The target was a universal stress protein from a Tissierellia bacterium, or possibly one domain of it.

Target sequence: MKKLLVPVDGSECSWKAVKTARLFAEAVPAEITVVYVIPDLSMYHAYGRDHTYEKNLYDASRYRAQGILDEAQKLFSDYDAGNVHYITKSGEPAAAIVECAKDNEMDTIVIGSRGMGRMARLLIGSVSSKVVSHAPCSVMVVR

Starting minibinder sequence: MSKEELEELYRKYEPLMTPEDKKIVRAIIDFIKLVLDGEIEVTGDALEEVKEVLEAYMKYLKKKQ

Co-folded model of the target and the binder:
């Protein structure tokens, strides 16, 4: 049983990556783990000590993450629920993805070539480029 | 193998396939077509694994003839 890690960020490329992972899992028996990385918010600690501001930012981040994972779940609505899992991580996206793949012994990372708001002329975004460079396993880059 | 050759292969063996066989072989062919089109770039051995599954399915289907 292959273990696939699929980072998502709500972009069209990340949804293409989910669909690609599902297609691969239909060809080769696999489990799919969808991961959303919550950006590191630690720099806002240094800016202010306002407890309310920090809480509001954390809550908004949680709602964003849940919304993205809910959209991913819709793409698996007719899929065996025992073979797909949804998680969040915090930190710098590329590092969090690579660490997640190591910690969970993933066989393949399936990642979109670009993320949210990327210029169309860029062939590959910085997150996916770093993941390809540092991954402990195979990577599928989905355009 | 070209995308057209993959589809010809599907049509050739389709009469021998169960519904489950069709689902798996369609997934294999569609994945390979995405790689041929450049929609997916793969590092490591994931493409070889899909090719191995295709070869195993071709052997299986030939025995059904």
């Amino acid at each position: 049983m292959k273990k696939l890690l699929v980072p998502v960020d709500g972009s069209e490329c990340s949804w293409k990556a989910v669909k690609t992972a599902r297609l691969f899992a239909e060809a080769v028996p696999a489990e799919i783990t969808v991961v959303y990385v919550i950006p590191d918010l630690s720099m806002y600690h240094a800016y202010g000590r306002d407890h309310t501001y920090e809480k509001n930012l954390y809550d908004a981040s949680r709602y964003r993450a849940q919304g993205i994972l809910d959209e991913a779940q819709k793409l698996f609505s007719d899929y065996d629920a025992g073979n797909v899992h949804y998680i969040t991580k915090s930190g710098e996206p590329a590092a969090a993805i690579v660490e997640c793949a190591k910690d969970n012994e993933m066989d393949t990372i399936v990642i979109g070539s670009r993320g949210m708001g990327r210029m169309a002329r860029l062939l590959i975004g910085s997150v996916s480029s770093k993941v390809v460079s540092h991954a402990p396993c195979s990577v599928m880059v989905v355009r | 193998m070209s995308k057209e050759e993959l589809e010809e292969l599907y049509r050739k063996y389709e009469p021998l396939m169960t519904p489950e066989d069709k689902k798996i072989v369609r997934a294999i062919i569609d994945f390979i077509k995405l790689v041929l089109d450049g929609e997916i770039e793969v590092t490591g051995d994931a493409l070889e694994e899909v090719k191995e599954v295709l070869e195993a399915y071709m052997k299986y289907l030939k025995k059904k003839q």

All structures and binding outcomes here were computed by a prediction model, and none was measured in an experiment.

The starting binder served as the first template, the best design so far against which each mutation was judged. The first design changed Asp30 to Asn in the binder's second helix, where the aspartate lay against target Leu23. With this mutation, the binder was predicted to hold the target far less firmly. The model could not place it reliably. The two side chains are similar in size, so the charge may have mattered, although a contact with leucine did not explain why.

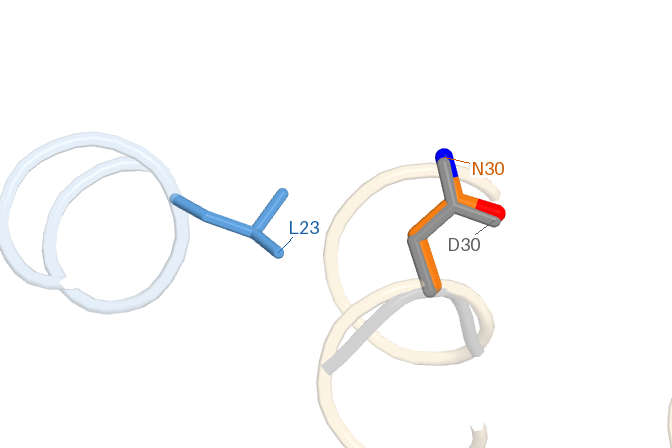
Asp30 to Asn beside target Leu23, with the old side chain in gray, the new one in orange and target residues in blue. In every panel, a dashed line is a polar contact in that particular model; only those that persist from model to model count as bonds in the text.

Leu34 to Ala shortened a binder side chain that only grazed target Leu23. Predicted affinity was severely compromised, and no dependable binding arrangement emerged. So light a contact hardly accounted for the loss; the leucine may have supported the binder's own fold.

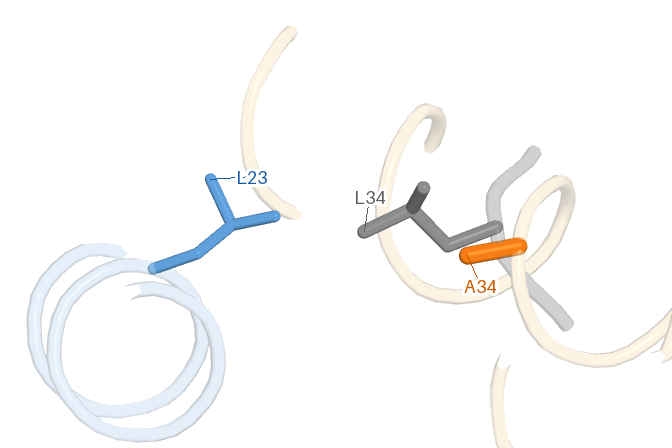
Leu34 to Ala, shown with target Leu23.

Phe31 to Ala removed a ring in the binder's second helix that rested on target Leu23, Phe24 and Met140. Binding probably deteriorated for this variant, whose position on the target was uncertain. The ring had bridged nonpolar residues from a target helix and strand, a gap that a methyl group presumably could not fill.

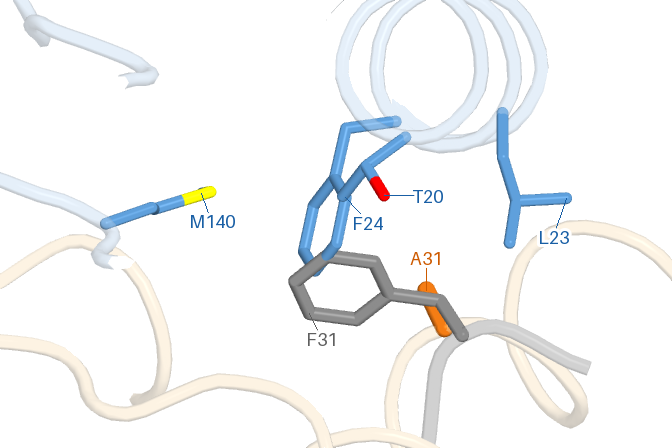
Phe31 to Ala, with target Thr20, Leu23, Phe24 and Met140.

Glu49 to Ile, in the binder's third helix, replaced a residue that formed a salt bridge with target Lys2. The binder was predicted to hold the target more firmly, and this design became the template. Ile49 packed against target Val28, while contact with target Met140 shifted from binder Val42 to Ile40. Covering a nonpolar side chain was likely worth more here than an ion pair that had to compete with water.

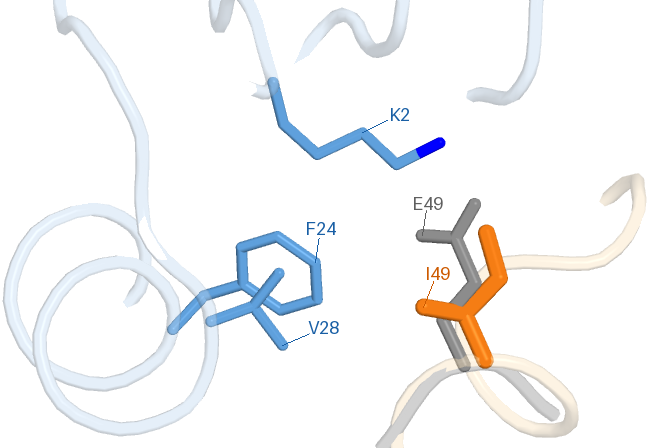
Glu49 to Ile, with target Lys2, Phe24 and Val28.

Asp45 to Ala altered the start of the binder's third helix, where the aspartate just brushed target Ser138 in the template. Modelled affinity fell steeply, and the complex had no well-defined arrangement. The faint contact said little about the cause. Aspartate often stabilizes the beginning of a helix, and it may have done so here.

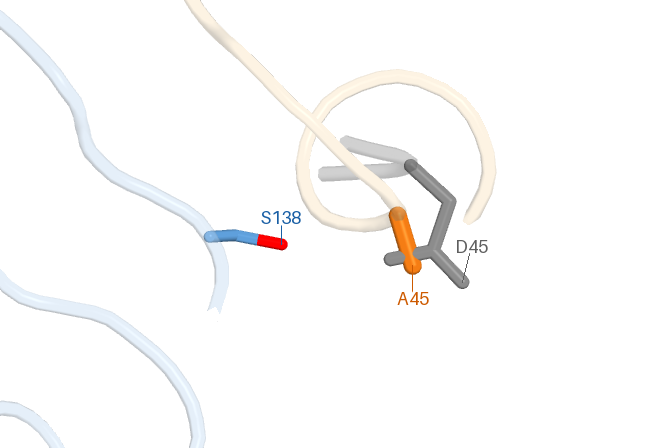
Asp45 to Ala, shown with target Ser138.

Phe31 to Tyr added a hydroxyl to the binder ring that sat on target Leu23, Phe24 and Met140. Binding was expected to deteriorate greatly, and the model found no convincing placement. Taken with the alanine result, this suggested a snug nonpolar site that needed the ring but had neither room nor a partner for a hydroxyl.

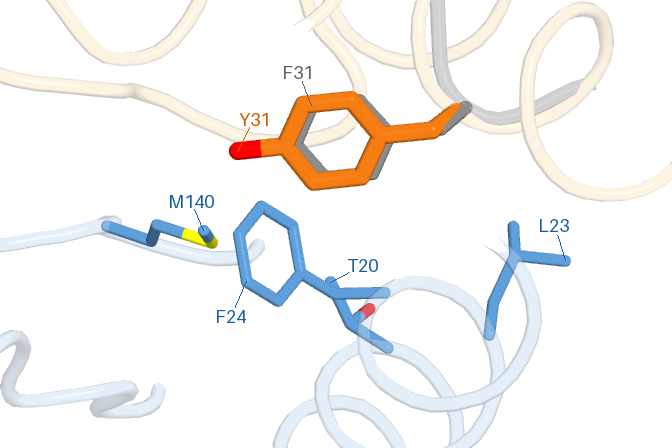
Phe31 to Tyr, laid onto the template's pose, with target Thr20, Leu23, Phe24 and Met140.

Thr43 to Ile changed a residue in the binder's strand whose backbone and side chain both hydrogen-bonded to the backbone of target Val139. With isoleucine, the predicted hold on the target was far firmer, and the mutation joined Ile49 in the template. The bond between backbones survived, the new side chain packed on target Val132, and binder Asp45 gained a hydrogen bond to target Ser138. Isoleucine kept the branched shape that suits a strand, and its added nonpolar contact apparently outweighed the lost hydroxyl.

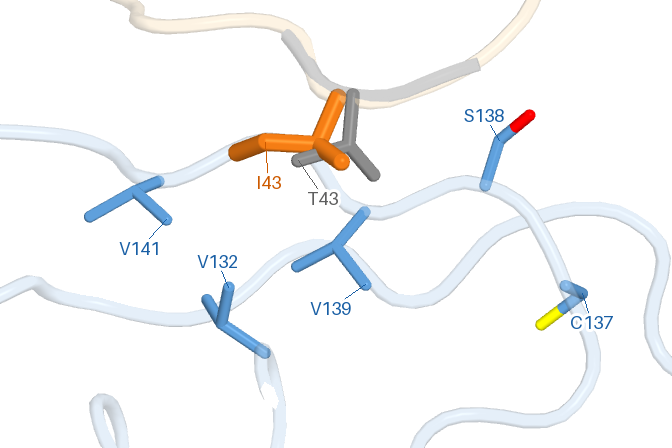
Thr43 to Ile, with target Val132, Cys137, Ser138, Val139 and Val141.

Leu34 to Phe put a ring where the binder's leucine had only skimmed target Leu23. Predicted affinity was badly compromised. Phe34 did pack against Leu23, so closer contact was no guarantee of benefit. With both a smaller and a larger residue faring poorly, leucine's particular shape may have mattered to the packing around it.

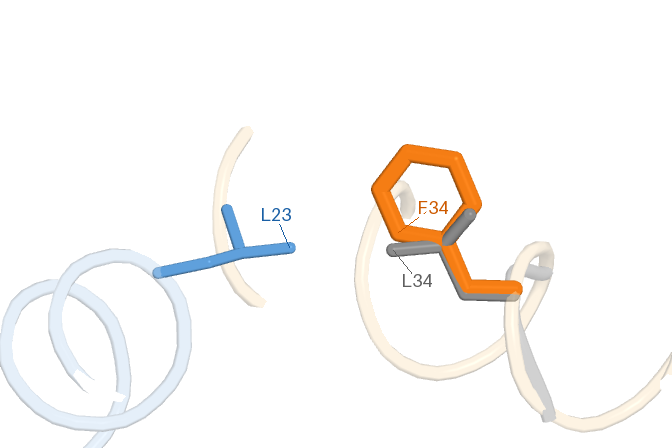
Leu34 to Phe, shown with target Leu23.

Val42 to Leu lengthened a residue in the binder's strand that made marginal contact with target Val139 and Met140. Binding probably deteriorated sharply, and the variant could not be positioned with confidence. Leucine is bulkier and less inclined to form strands than valine, so it may have disturbed the pairing with the target's strand.

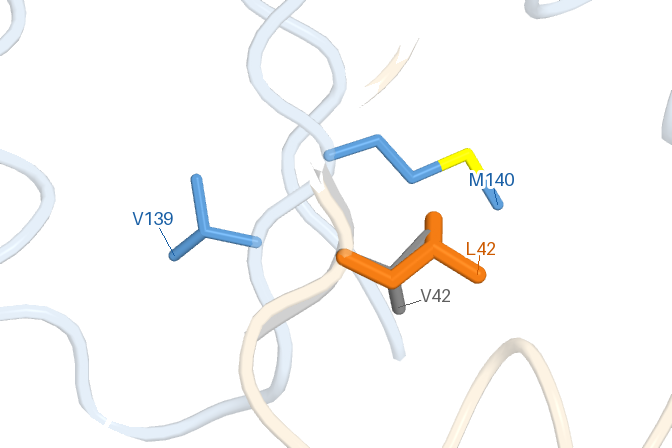
Val42 to Leu, with target Val139 and Met140.

Val50 to Ala trimmed a side chain in the binder's third helix that leaned on target Phe24. The binder was predicted to hold the target about as firmly, and the template kept valine. Ala50 had no consistent contact with the target, while binder Glu41 formed a salt bridge with target Arg143. Either the valine contributed little or the salt bridge made up for it.

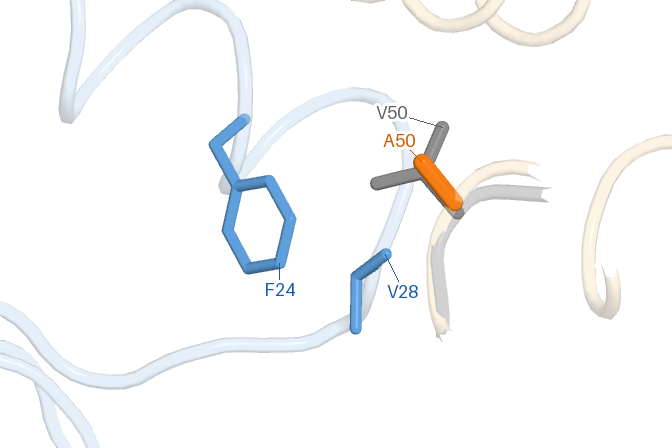
Val50 to Ala, with target Phe24 and Val28.

Glu39 to Asp shortened a binder loop residue whose backbone hydrogen-bonded to that of target Arg143. Computed affinity was essentially unaltered, and the mutation was not carried forward. Asp39 made the same bond and kept the charge, so side-chain length seemed to matter little.

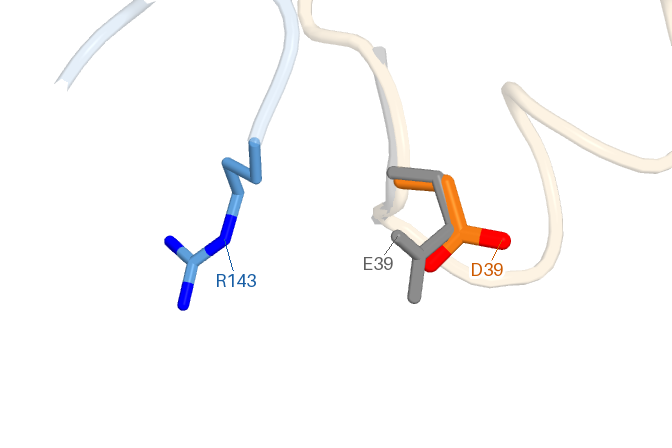
Glu39 to Asp, shown with target Arg143.

Ile40 to Thr placed a smaller, more polar residue in the binder's strand, where isoleucine packed against target Thr20 and Met140. For this variant, binding probably deteriorated. Thr40 still reached Thr20 but no longer Met140, and binder Leu34 settled against target Leu23. The loss of nonpolar cover over Met140 was a plausible cause.

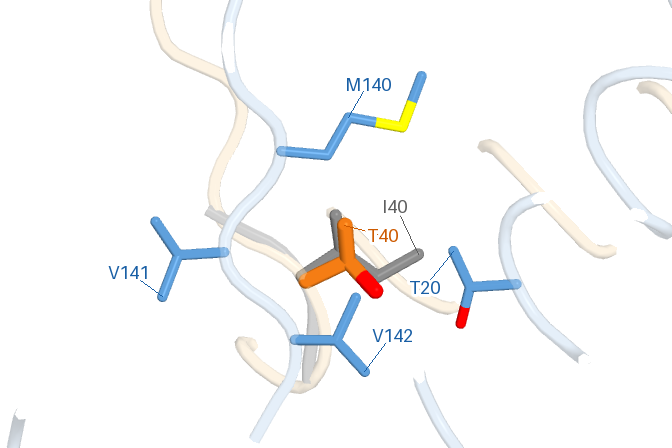
Ile40 to Thr, with target Thr20, Met140, Val141 and Val142.

Ala27 to Ile enlarged a residue in the binder's second helix that sat against Glu26 and Ala27 of the target. The modelled hold on the target became much weaker. Ile27 kept those contacts and reached target Leu23, which binder Asp30 no longer touched, and binder Glu41 paired with target Arg143. The extra bulk may have upset the close fit between the two helices.

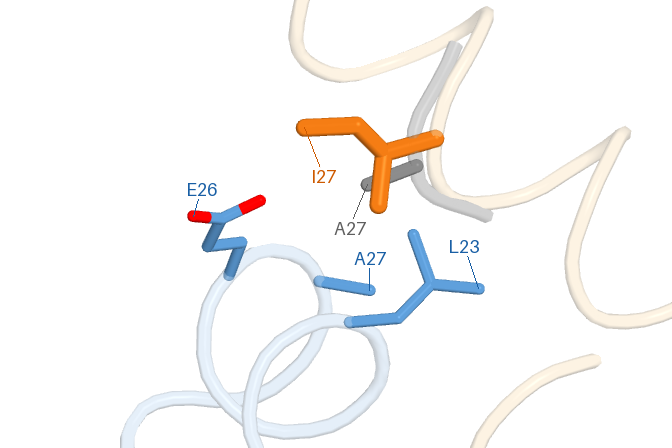
Binder Ala27 to Ile, with target Leu23, Glu26 and Ala27.

Ala27 to Met introduced a long, flexible side chain at the same binder position, facing target Glu26 and Ala27. Predicted affinity dropped heavily, and no trustworthy arrangement was found. Since branched and unbranched replacements both did poorly, the limit was probably space.

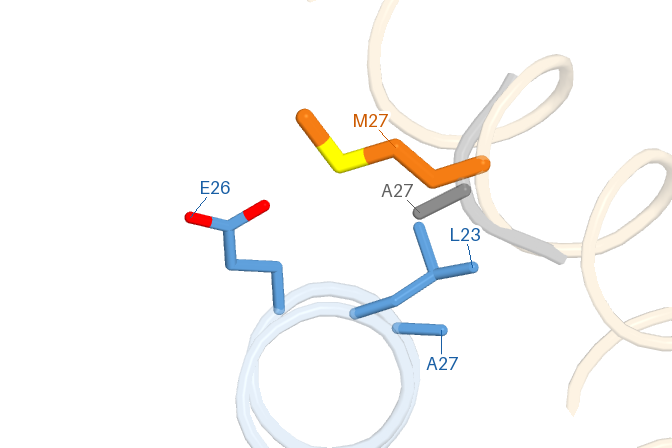
Binder Ala27 to Met, with target Leu23, Glu26 and Ala27.

Ala46 to Pro changed a residue near the start of the binder's third helix that touched target Phe24. Binding probably improved, and the proline entered the template alongside Ile43 and Ile49. Pro46 retained Phe24 and also packed against target Ser138 and Met140. Proline is well tolerated in a helix's first turn, where its ring likely filled more of the interface while stiffening the backbone.

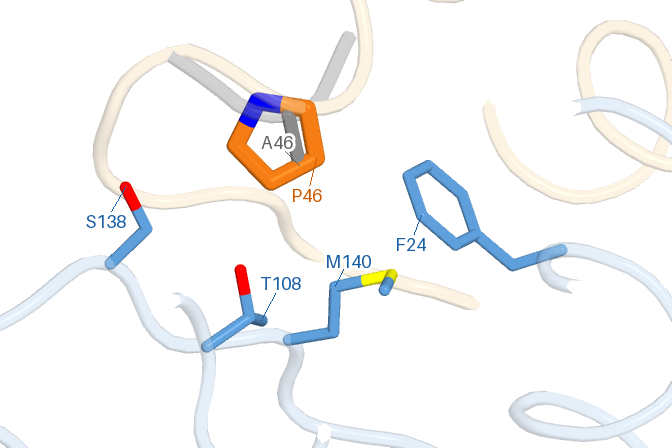
Ala46 to Pro, with target Phe24, Thr108, Ser138 and Met140.

Val53 to Ile extended a side chain in the binder's third helix that lay just within reach of target Ala27 and Val28. The binder was expected to hold the target about as firmly as before, so the template stood. Ile53 packed on Val28, but this contact, perhaps too peripheral, brought no clear gain.

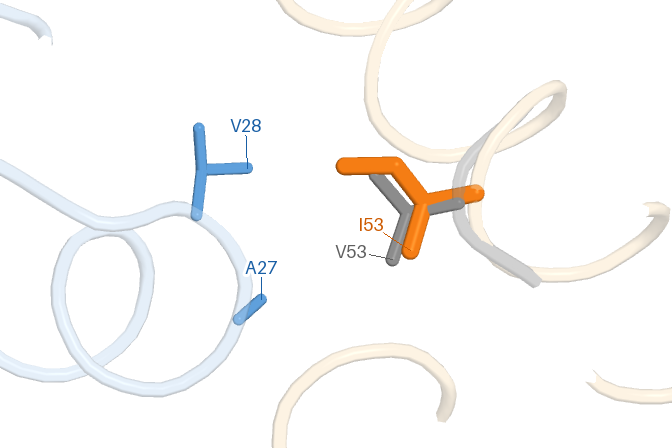
Val53 to Ile, with target Ala27 and Val28.

Ile40 to Phe set an aromatic ring in the binder's strand, in place of the side chain resting on target Thr20 and Met140. Modelled affinity was strongly compromised. Phe40 kept both contacts and added target Val142, so lost contacts were not the explanation. Together with the threonine result, this pointed to a site suited to a medium-sized nonpolar residue, where a ring may have strained the strand pairing.

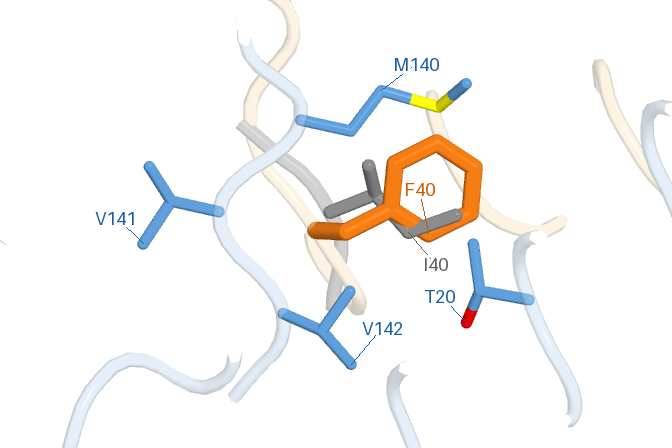
Ile40 to Phe, with target Thr20, Met140, Val141 and Val142.

Asp45 to Phe replaced a binder residue that by then hydrogen-bonded to target Ser138 through both its backbone and its side chain. Binding was predicted to deteriorate drastically, and the variant's placement was unresolved. Like alanine, phenylalanine could neither accept a side-chain hydrogen bond nor stabilize the helix start as aspartate can, which may explain both results.

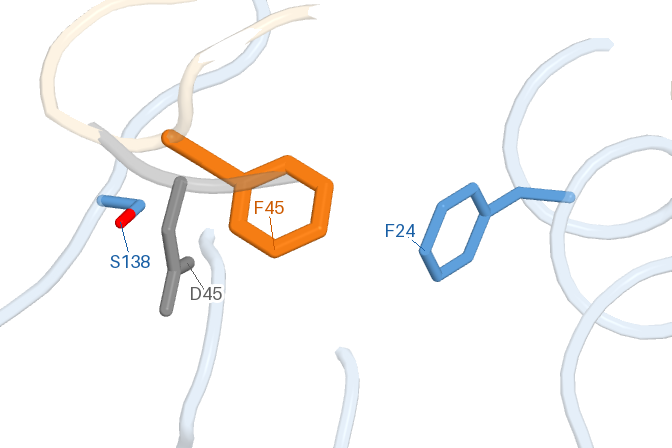
Asp45 to Phe, with target Phe24 and Ser138.

The best design overall carried Thr43 to Ile, Ala46 to Pro and Glu49 to Ile. It was predicted to bind far better than the starting binder, with a confidently modelled interface.

Final sequence: MSKEELEELYRKYEPLMTPEDKKIVRAIIDFIKLVLDGEIEVIGDPLEIVKEVLEAYMKYLKKKQ

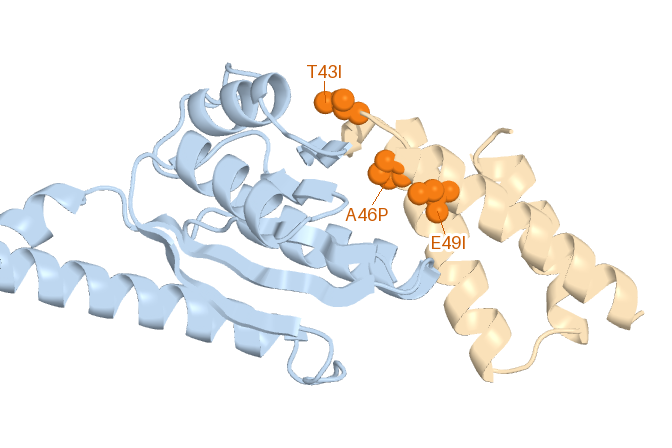
The whole final complex, with the target in pale blue, the binder in pale orange and the side chains that differ from the start as orange spheres.

The predictions favored a binder that paired its backbone with target Val139, Val141 and Arg143 while covering the nonpolar surface around target Leu23, Phe24 and Met140. In the binder's strand, they preferred branched nonpolar residues: Ile40 over target Thr20 and Met140, Val42 beside it, and Ile43 against target Val132. In the second helix, they called for a small Ala27, an acidic Asp30, the unadorned ring of Phe31 and a leucine at position 34. In the third, they favored Asp45 bonded to target Ser138, Pro46 against target Phe24 and Met140, and a nonpolar Ile49 on target Val28 over a salt bridge to Lys2.

Binder positions 39, 50 and 53 tolerated the conservative changes tried. The changes to avoid, by these predictions, were added bulk at binder positions 27, 34, 40 and 42, smaller residues at 31, 34 and 40, a hydroxyl on the ring at 31, and loss of the aspartate at 30 or 45.